Q: The target is the bacterial large ribosomal subunit protein uL22.

Target sequence: MKAIANNIRISDKKLNVIAKIVRGMEAKKALDILRFMPNKGGFLMHKVLASAVANAIHNDMQELAGLTIGSVSVTKGIVYKRGNPISRGRSHPILKRTSNVTLELRVK

Starting antibody Fv, with VH and VL each numbered sequentially: VH: QVQLVQSGAEVRKPGASVKVSCKASGDTLKKSNISWVRQAPGQGLEWMGSIRAQKGATAYAQKFQGRVTITADESTSTAYMELSSLRSEDTAIYYCARLDISIDTFDSWGKGTLVTVSS VL: DIQMTQSPSTLSASIGDRVTITCRASEGIYYFLAWYQQKPGKAPKLLIYKASNLHSGAPSRFSGSGSGTDFTLTISSLQPDDFATYYCQQNLSLSPTFGGGTKLEIK

A model of the two together, with the target as the first chain:
């Protein structure tokens, strides 16, 4: 009962803050809390959690009310390097960080 | 690319049973949820039940609990739905559908099997 | 069971119109909603999954929006091929349920 999202456009540091908040929480409560978070990390984690919930319900025939978040693993993903034009023929490097997240549910 | 091939139309009398098959071609039922949805003439769609083919786990709509049995044979990639104690209101087209885990919804549907219950 | 209420049950519109169909869940279902198109004598065809994602093979004039309890399917410019019945479906619970359908007729 898990979902994986690779190379999502958010830093691992920002996403780990969200992961710490929801780790061990009842899945329904976490869905509600993440739905109302006013930030990108909350939105992205909500989508990953929703996918894990769908897997648990439809692949393992579980009810939402009986699910808790067992683990949330956030690791560094690919870093995209991009030039930012600042003068004729020159650019500054821009790093666009990504993260990999694995969220696993368990039956309480 | 998964195609769901259903068995042919059936005619039954009230009180009988019917068993409809749904074969997945082009891919296996492995890690698949197969659901059965019916549609009476002129009516909407009604979910009947589901099976996770590899594990044999099932869920049934309350309305059909005790009358419907859903099974799967992973070796032949075939799911079955059996409905017992048939009534005239069970006359409907019976669809099988597969849940695609990547989008968490039913992306492939069989063409349907007409079951007619008449005396 | 989570009940899904569609409106309207029948909708008449002209080619080129922007068409909106609504679906309401009896309780919060987050984004666990799909939209299907069904033509007479055919199986349902998936249009939208997870409330707002366009399924491959669906025309780009279709879009979905909403979360929680209130959801909308929109056709930006109605085409002759869009004459069909549309169903919403929740899949949050073990017992997925469908809306009653919206029959779209050409005026």

A: All structures and binding effects here are model predictions, not experimental findings.

Q: What does VH Arg52→Lys, in CDR-H2, do?

A: Predicted affinity is about the same, so the starting design remains the parent. Arginine hydrogen-bonds to target Asn59 and lies against it, whereas lysine only grazes Asn59 and Met61. VH Ile101 also loses contact with target Asn55. That hydrogen bond therefore seems dispensable, at least with another long, positive side chain in place.

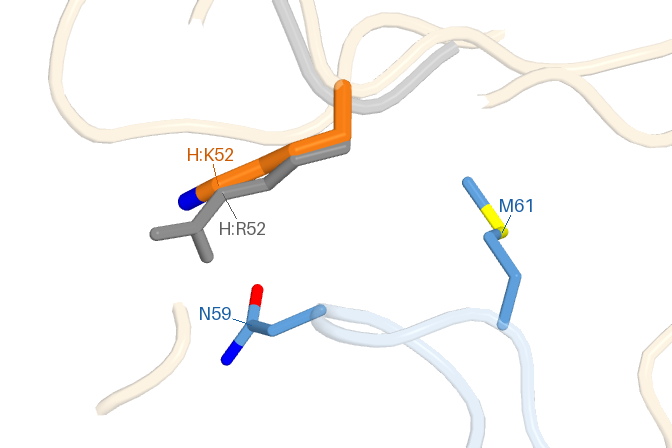
VH Arg52→Lys beside Asn59 and Met61, with the old side chain gray, the new one orange and target residues blue. These views use one predicted model apiece and draw its polar contacts as dashes; some don't hold up in repeat predictions, and the text doesn't count them.

Q: And VH Ile101→Arg, in CDR-H3?

A: This mutant is expected to be a weaker binder and is dropped. Isoleucine rests against target Asn55 and Asn59, on a helix; with arginine, the binding position is uncertain. A long, charged side chain may fit poorly where a compact, nonpolar one sat.

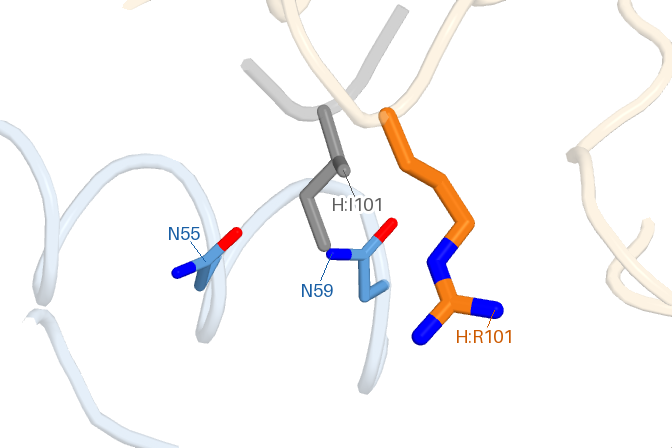
VH Ile101→Arg with target Asn55 and Asn59.

Q: What about VL Tyr30→Ser together with VL Asn91→Tyr?

A: The pair is predicted to impair binding, so the parent stays. Tyr30, in CDR-L1, covers target Leu31, Asp32 and Arg35 and hydrogen-bonds to Asp32. Asn91, in CDR-L3, makes a backbone hydrogen bond to target His58. The mutant has no reliable placement, and either the lost ring at 30 or the added bulk at 91 could be responsible.

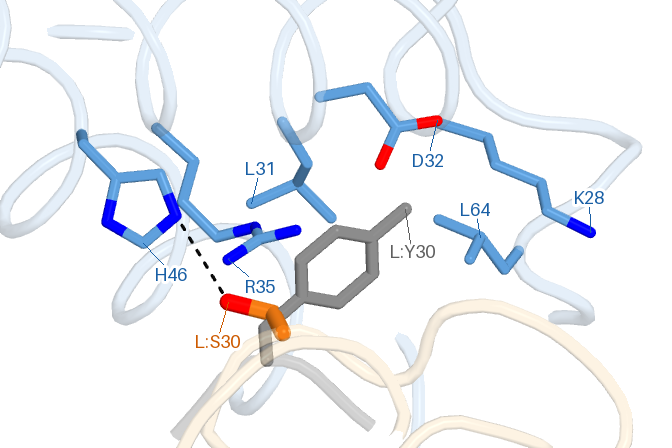
VL Tyr30→Ser with target Leu31, Asp32, Arg35 and nearby residues.

Q: How does VH Asn33→Pro, in CDR-H1, fare?

A: Predicted affinity is higher, and this mutant becomes the parent. Asparagine hydrogen-bonds to the backbone of target His58, while proline only brushes His58, Asn59 and Met61. VH Ser50 gains contact with Met61, but VH Ile101 loses target Asn55 and VL Leu94 loses target Gln62. These contacts do not readily explain the gain; proline may help by stiffening the loop.

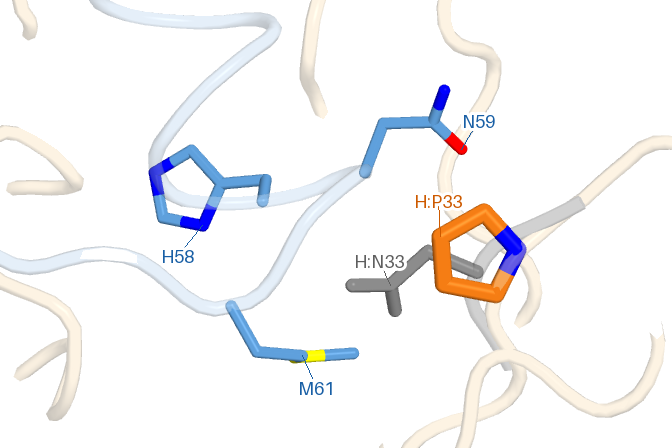
VH Asn33→Pro with target His58, Asn59 and Met61.

Q: What happens with VH Asp104→Leu, in CDR-H3?

A: By the score it is roughly level with the parent, and it is not kept. Both side chains sit against target Ala54, though VL Phe32 loses its contact with target Val53. The negative charge appears unnecessary here.

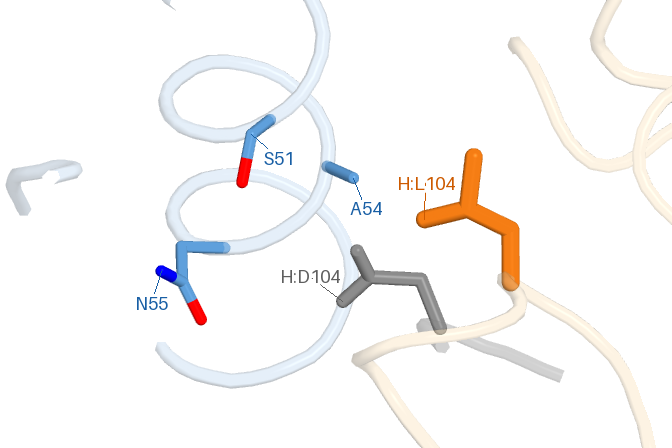
VH Asp104→Leu with target Ser51, Ala54 and Asn55.

Q: And VH Lys55→Arg, in CDR-H2?

A: It is expected to be a much weaker binder, so lysine stays. Lys55 forms a salt bridge with target Asp60, but the arginine mutant cannot be placed with confidence. Since the charge is conserved, the size or geometry of arginine's broad tip may be the problem.

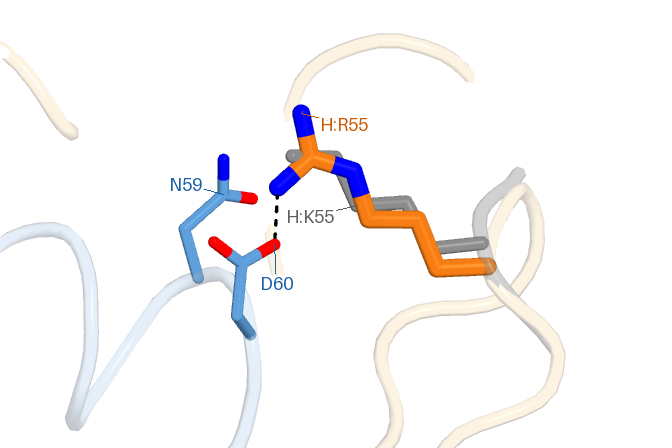
VH Lys55→Arg with target Asn59 and Asp60.

Q: What does VL Tyr31→Trp, in CDR-L1, change?

A: Predicted affinity hardly moves, and the parent is retained. Tyrosine lies against target His46, Lys47 and Ala50, and tryptophan keeps His46 and Ala50. This helical surface seems to accept either aromatic ring.

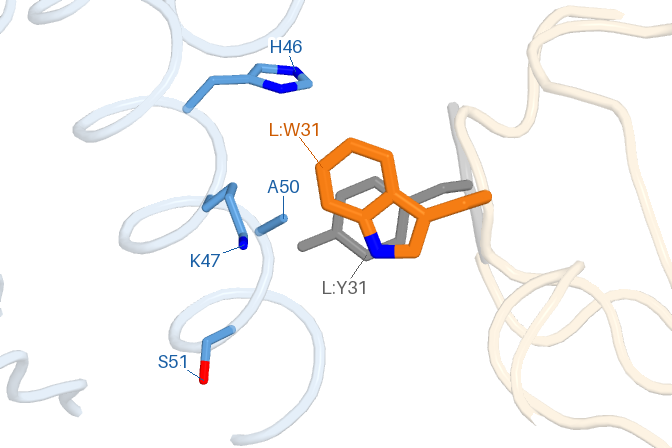
VL Tyr31→Trp with target His46, Lys47, Ala50 and Ser51.

Q: How about VL Ser93→Asn, in CDR-L3?

A: The mutation is predicted to impair binding severely and is discarded. Serine makes only glancing contact with target Ile57 and His58, yet asparagine leaves the complex poorly defined. There may be little room for a larger side chain, or the loop's shape may depend on serine.

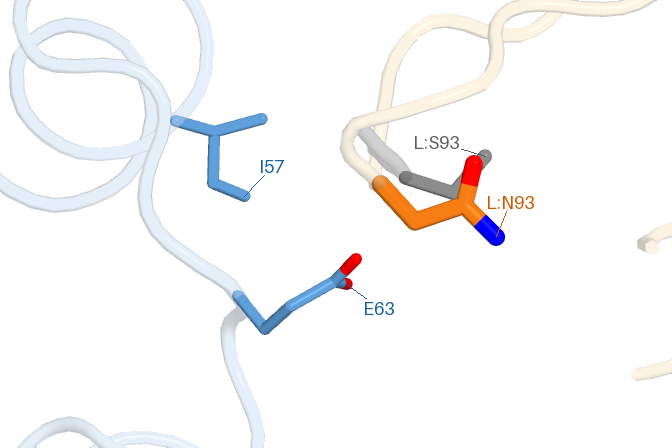
VL Ser93→Asn with target Ile57 and Glu63.

Q: And VH Ser50→Tyr, in CDR-H2?

A: It is far inferior by the score, so Ser50 remains. Serine sits against Met61, in the target loop that follows the helix. No dependable binding arrangement emerges with tyrosine, whose ring plausibly crowds that methionine.

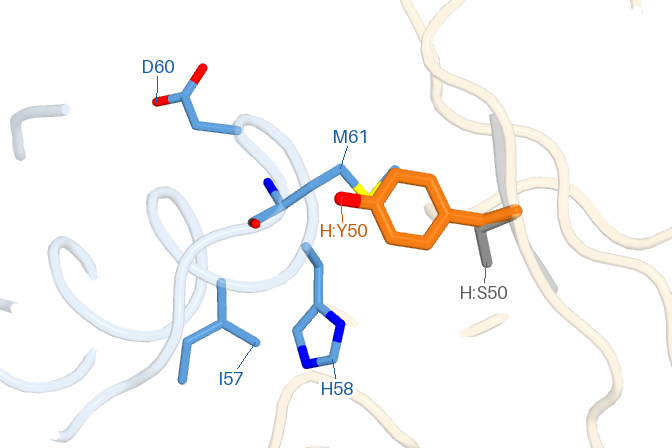
VH Ser50→Tyr laid onto the parent's pose, with target Ile57, His58, Asp60 and Met61.

Q: What comes of combining VH Ile51→Trp and VH Arg52→Asn?

A: Predicted affinity is much lower, and neither is kept. In the parent, Ile51 just reaches target Met61 and Arg52 hydrogen-bonds to target Asn59; the mutant's position is unresolved. Tryptophan could distort CDR-H2, or asparagine could be too short to stand in for arginine as lysine does. The two effects cannot be separated.

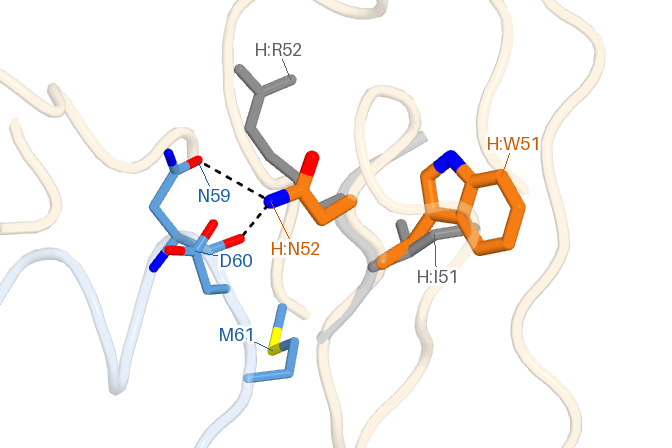
VH Ile51→Trp and Arg52→Asn with target Asn59, Asp60 and Met61.

Q: What about VL Leu92→Ser, in CDR-L3?

A: This is expected to be a far weaker binder, and the parent stands. Leu92 meets target Leu64 in a hydrophobic pairing, and with serine no convincing complex is predicted. A small, polar side chain probably cannot cover that leucine.

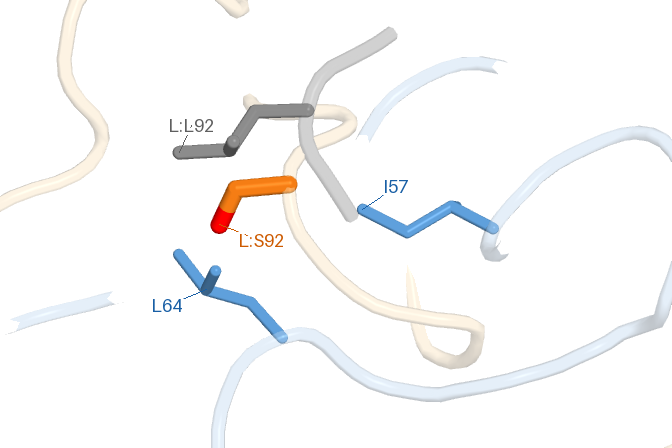
VL Leu92→Ser with target Ile57 and Leu64.

Q: How does VH Asp104→Arg do?

A: It is predicted to impair binding greatly, so aspartate stays. Asp104 lies against target Ala54, whereas the arginine mutant has no trustworthy fit. Because leucine is tolerated, losing the negative charge is an unlikely cause. Arginine's length or positive charge is more plausible.

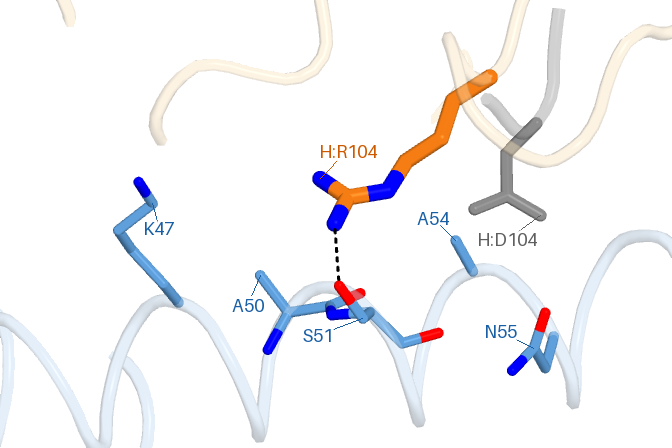
VH Asp104→Arg with target Ala54 and its neighbors Lys47, Ala50, Ser51 and Asn55.

Q: And VH Ala59→Ser with VL Leu94→Phe?

A: The pair is markedly inferior by the score and is set aside. Ala59, in CDR-H2, touches target Met61, and Leu94, in CDR-L3, nestles against target Ile57, Met61 and Glu63. How the mutant would sit is unclear. Added polarity or added bulk around Met61 could be at fault, but neither mutation is tested alone.

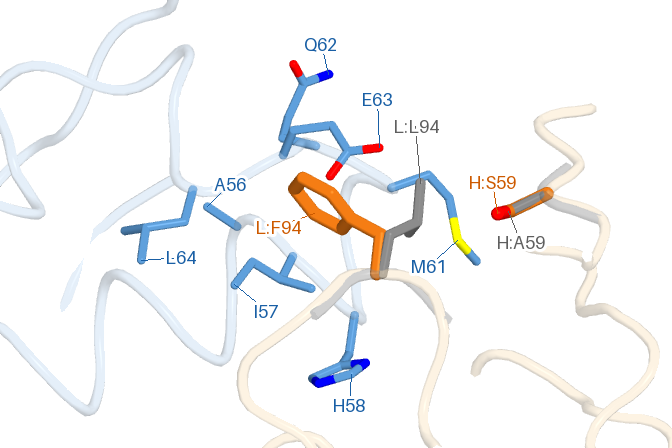
VH Ala59→Ser and VL Leu94→Phe laid onto the parent's pose, with target residues including Ile57, Met61 and Glu63.

Q: What does VH Leu99→Phe, in CDR-H3, do?

A: It is predicted to improve binding and joins Pro33 in the new parent. Both leucine and phenylalanine contact target His58. The partner is unchanged, so the gain may come from a flat aromatic ring fitting more fully against the histidine.

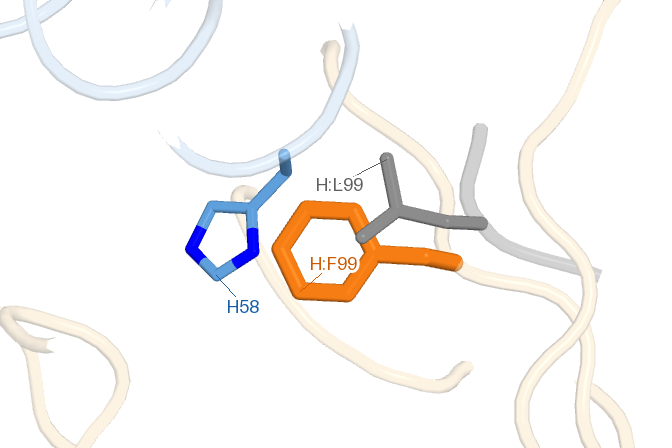
VH Leu99→Phe with target His58.

Q: What about VH Ala57→Leu together with VH Ile103→Met?

A: This mutant is expected to be a stronger binder, and both mutations carry forward. In CDR-H2, alanine reaches only target Met61, while leucine lies against Asp60 as well. Position 103, in CDR-H3, has no consistent target contact before or after. Leucine's wider coverage is a plausible explanation, but methionine could contribute indirectly.

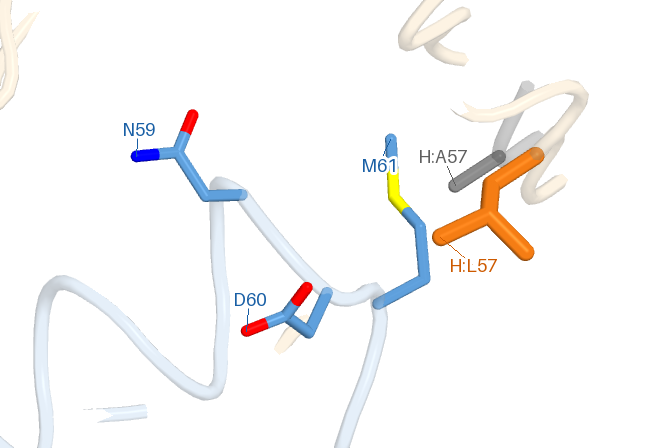
VH Ala57→Leu with target Asn59, Asp60 and Met61.

Q: And VL Ser93→Gly?

A: Predicted affinity is lower, so serine is retained. Serine skims target Ile57, His58 and Glu63, and glycine only the first two. VL Leu94 also loses its backbone hydrogen bond to Glu63, VH Ile101 its contact with His58, and VL Tyr31 its contact with target Ala50. With asparagine also unfavorable, serine may be small enough to fit while holding the loop steadier than glycine.

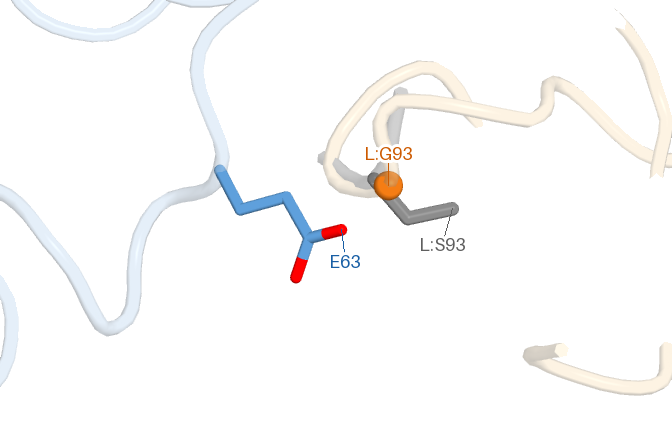
VL Ser93→Gly with target Glu63.

Q: What happens with VH Phe99→Thr and VL Tyr30→Leu?

A: Together they are predicted to impair binding sharply, and both are rejected. Phe99 rests on target His58, while Tyr30 spans target Leu31, Asp32, Arg35 and His46 and hydrogen-bonds to Asp32. The mutant lacks both rings and that hydroxyl, and its placement is doubtful. Either loss could account for the result.

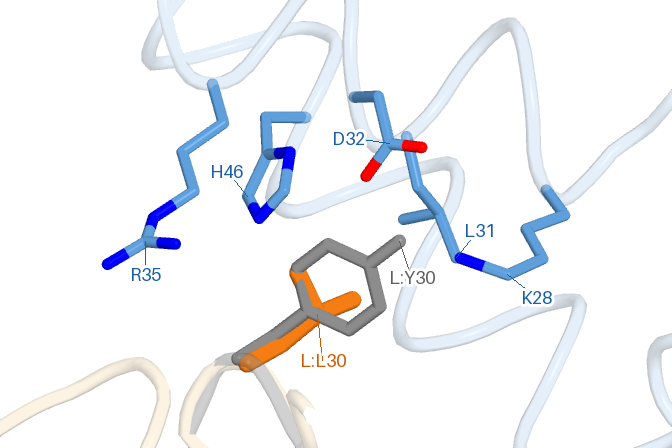
VL Tyr30→Leu laid onto the parent's pose, with target Leu31, Asp32, Arg35, His46 and Lys28.

Q: Which design is best overall?

A: The one carrying VH Asn33→Pro, Ala57→Leu, Leu99→Phe and Ile103→Met, with VL unchanged. Its predicted affinity is much higher than the starting design's, and its interface is modelled with confidence.

Final sequence: VH: QVQLVQSGAEVRKPGASVKVSCKASGDTLKKSPISWVRQAPGQGLEWMGSIRAQKGLTAYAQKFQGRVTITADESTSTAYMELSSLRSEDTAIYYCARFDISMDTFDSWGKGTLVTVSS VL: DIQMTQSPSTLSASIGDRVTITCRASEGIYYFLAWYQQKPGKAPKLLIYKASNLHSGAPSRFSGSGSGTDFTLTISSLQPDDFATYYCQQNLSLSPTFGGGTKLEIK

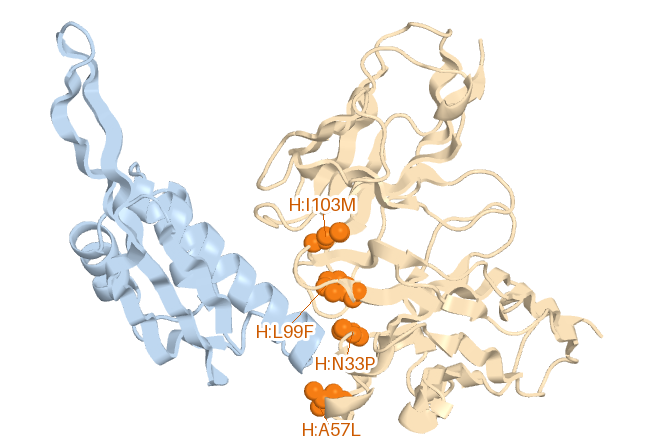
The final complex, with the target pale blue, the binder pale orange and side chains that differ from the start as orange spheres.

Q: What does this target want from a binder?

A: The predictions favor close, largely nonpolar contact around the target's His58 helix and the loop after it. That means an aromatic ring at VH 99 against His58, isoleucine at VH 101 along Asn55, His58 and Asn59, and leucine at VL 92 against Leu64. Leucines at VH 57 and VL 94 flank Met61, though neither is tested alone. Proline is favored at VH 33, and serine at VH 50 and VL 93.

For polar contacts, they favor lysine at VH 55 opposite Asp60, and arginine or lysine at VH 52 near Asn59. VL Asn91 makes a backbone hydrogen bond to His58, and the framework residue VL Ser67 hydrogen-bonds to Arg35.

The aromatic residues of CDR-L1 cover the remaining helical surface: Tyr30 at Leu31, Asp32, Arg35 and His46, Tyr31 at Ala50, and Phe32 at Ala50, Val53 and Ala54. Both mutants that replace Tyr30 fare worse, although each carries a second mutation. VL 31 also accepts tryptophan, and VH 104 takes aspartate or leucine.

The predictions disfavor arginine at VH 55, 101 and 104, a bulky ring at VH 50, a small polar residue at VL 92, and asparagine or glycine at VL 93.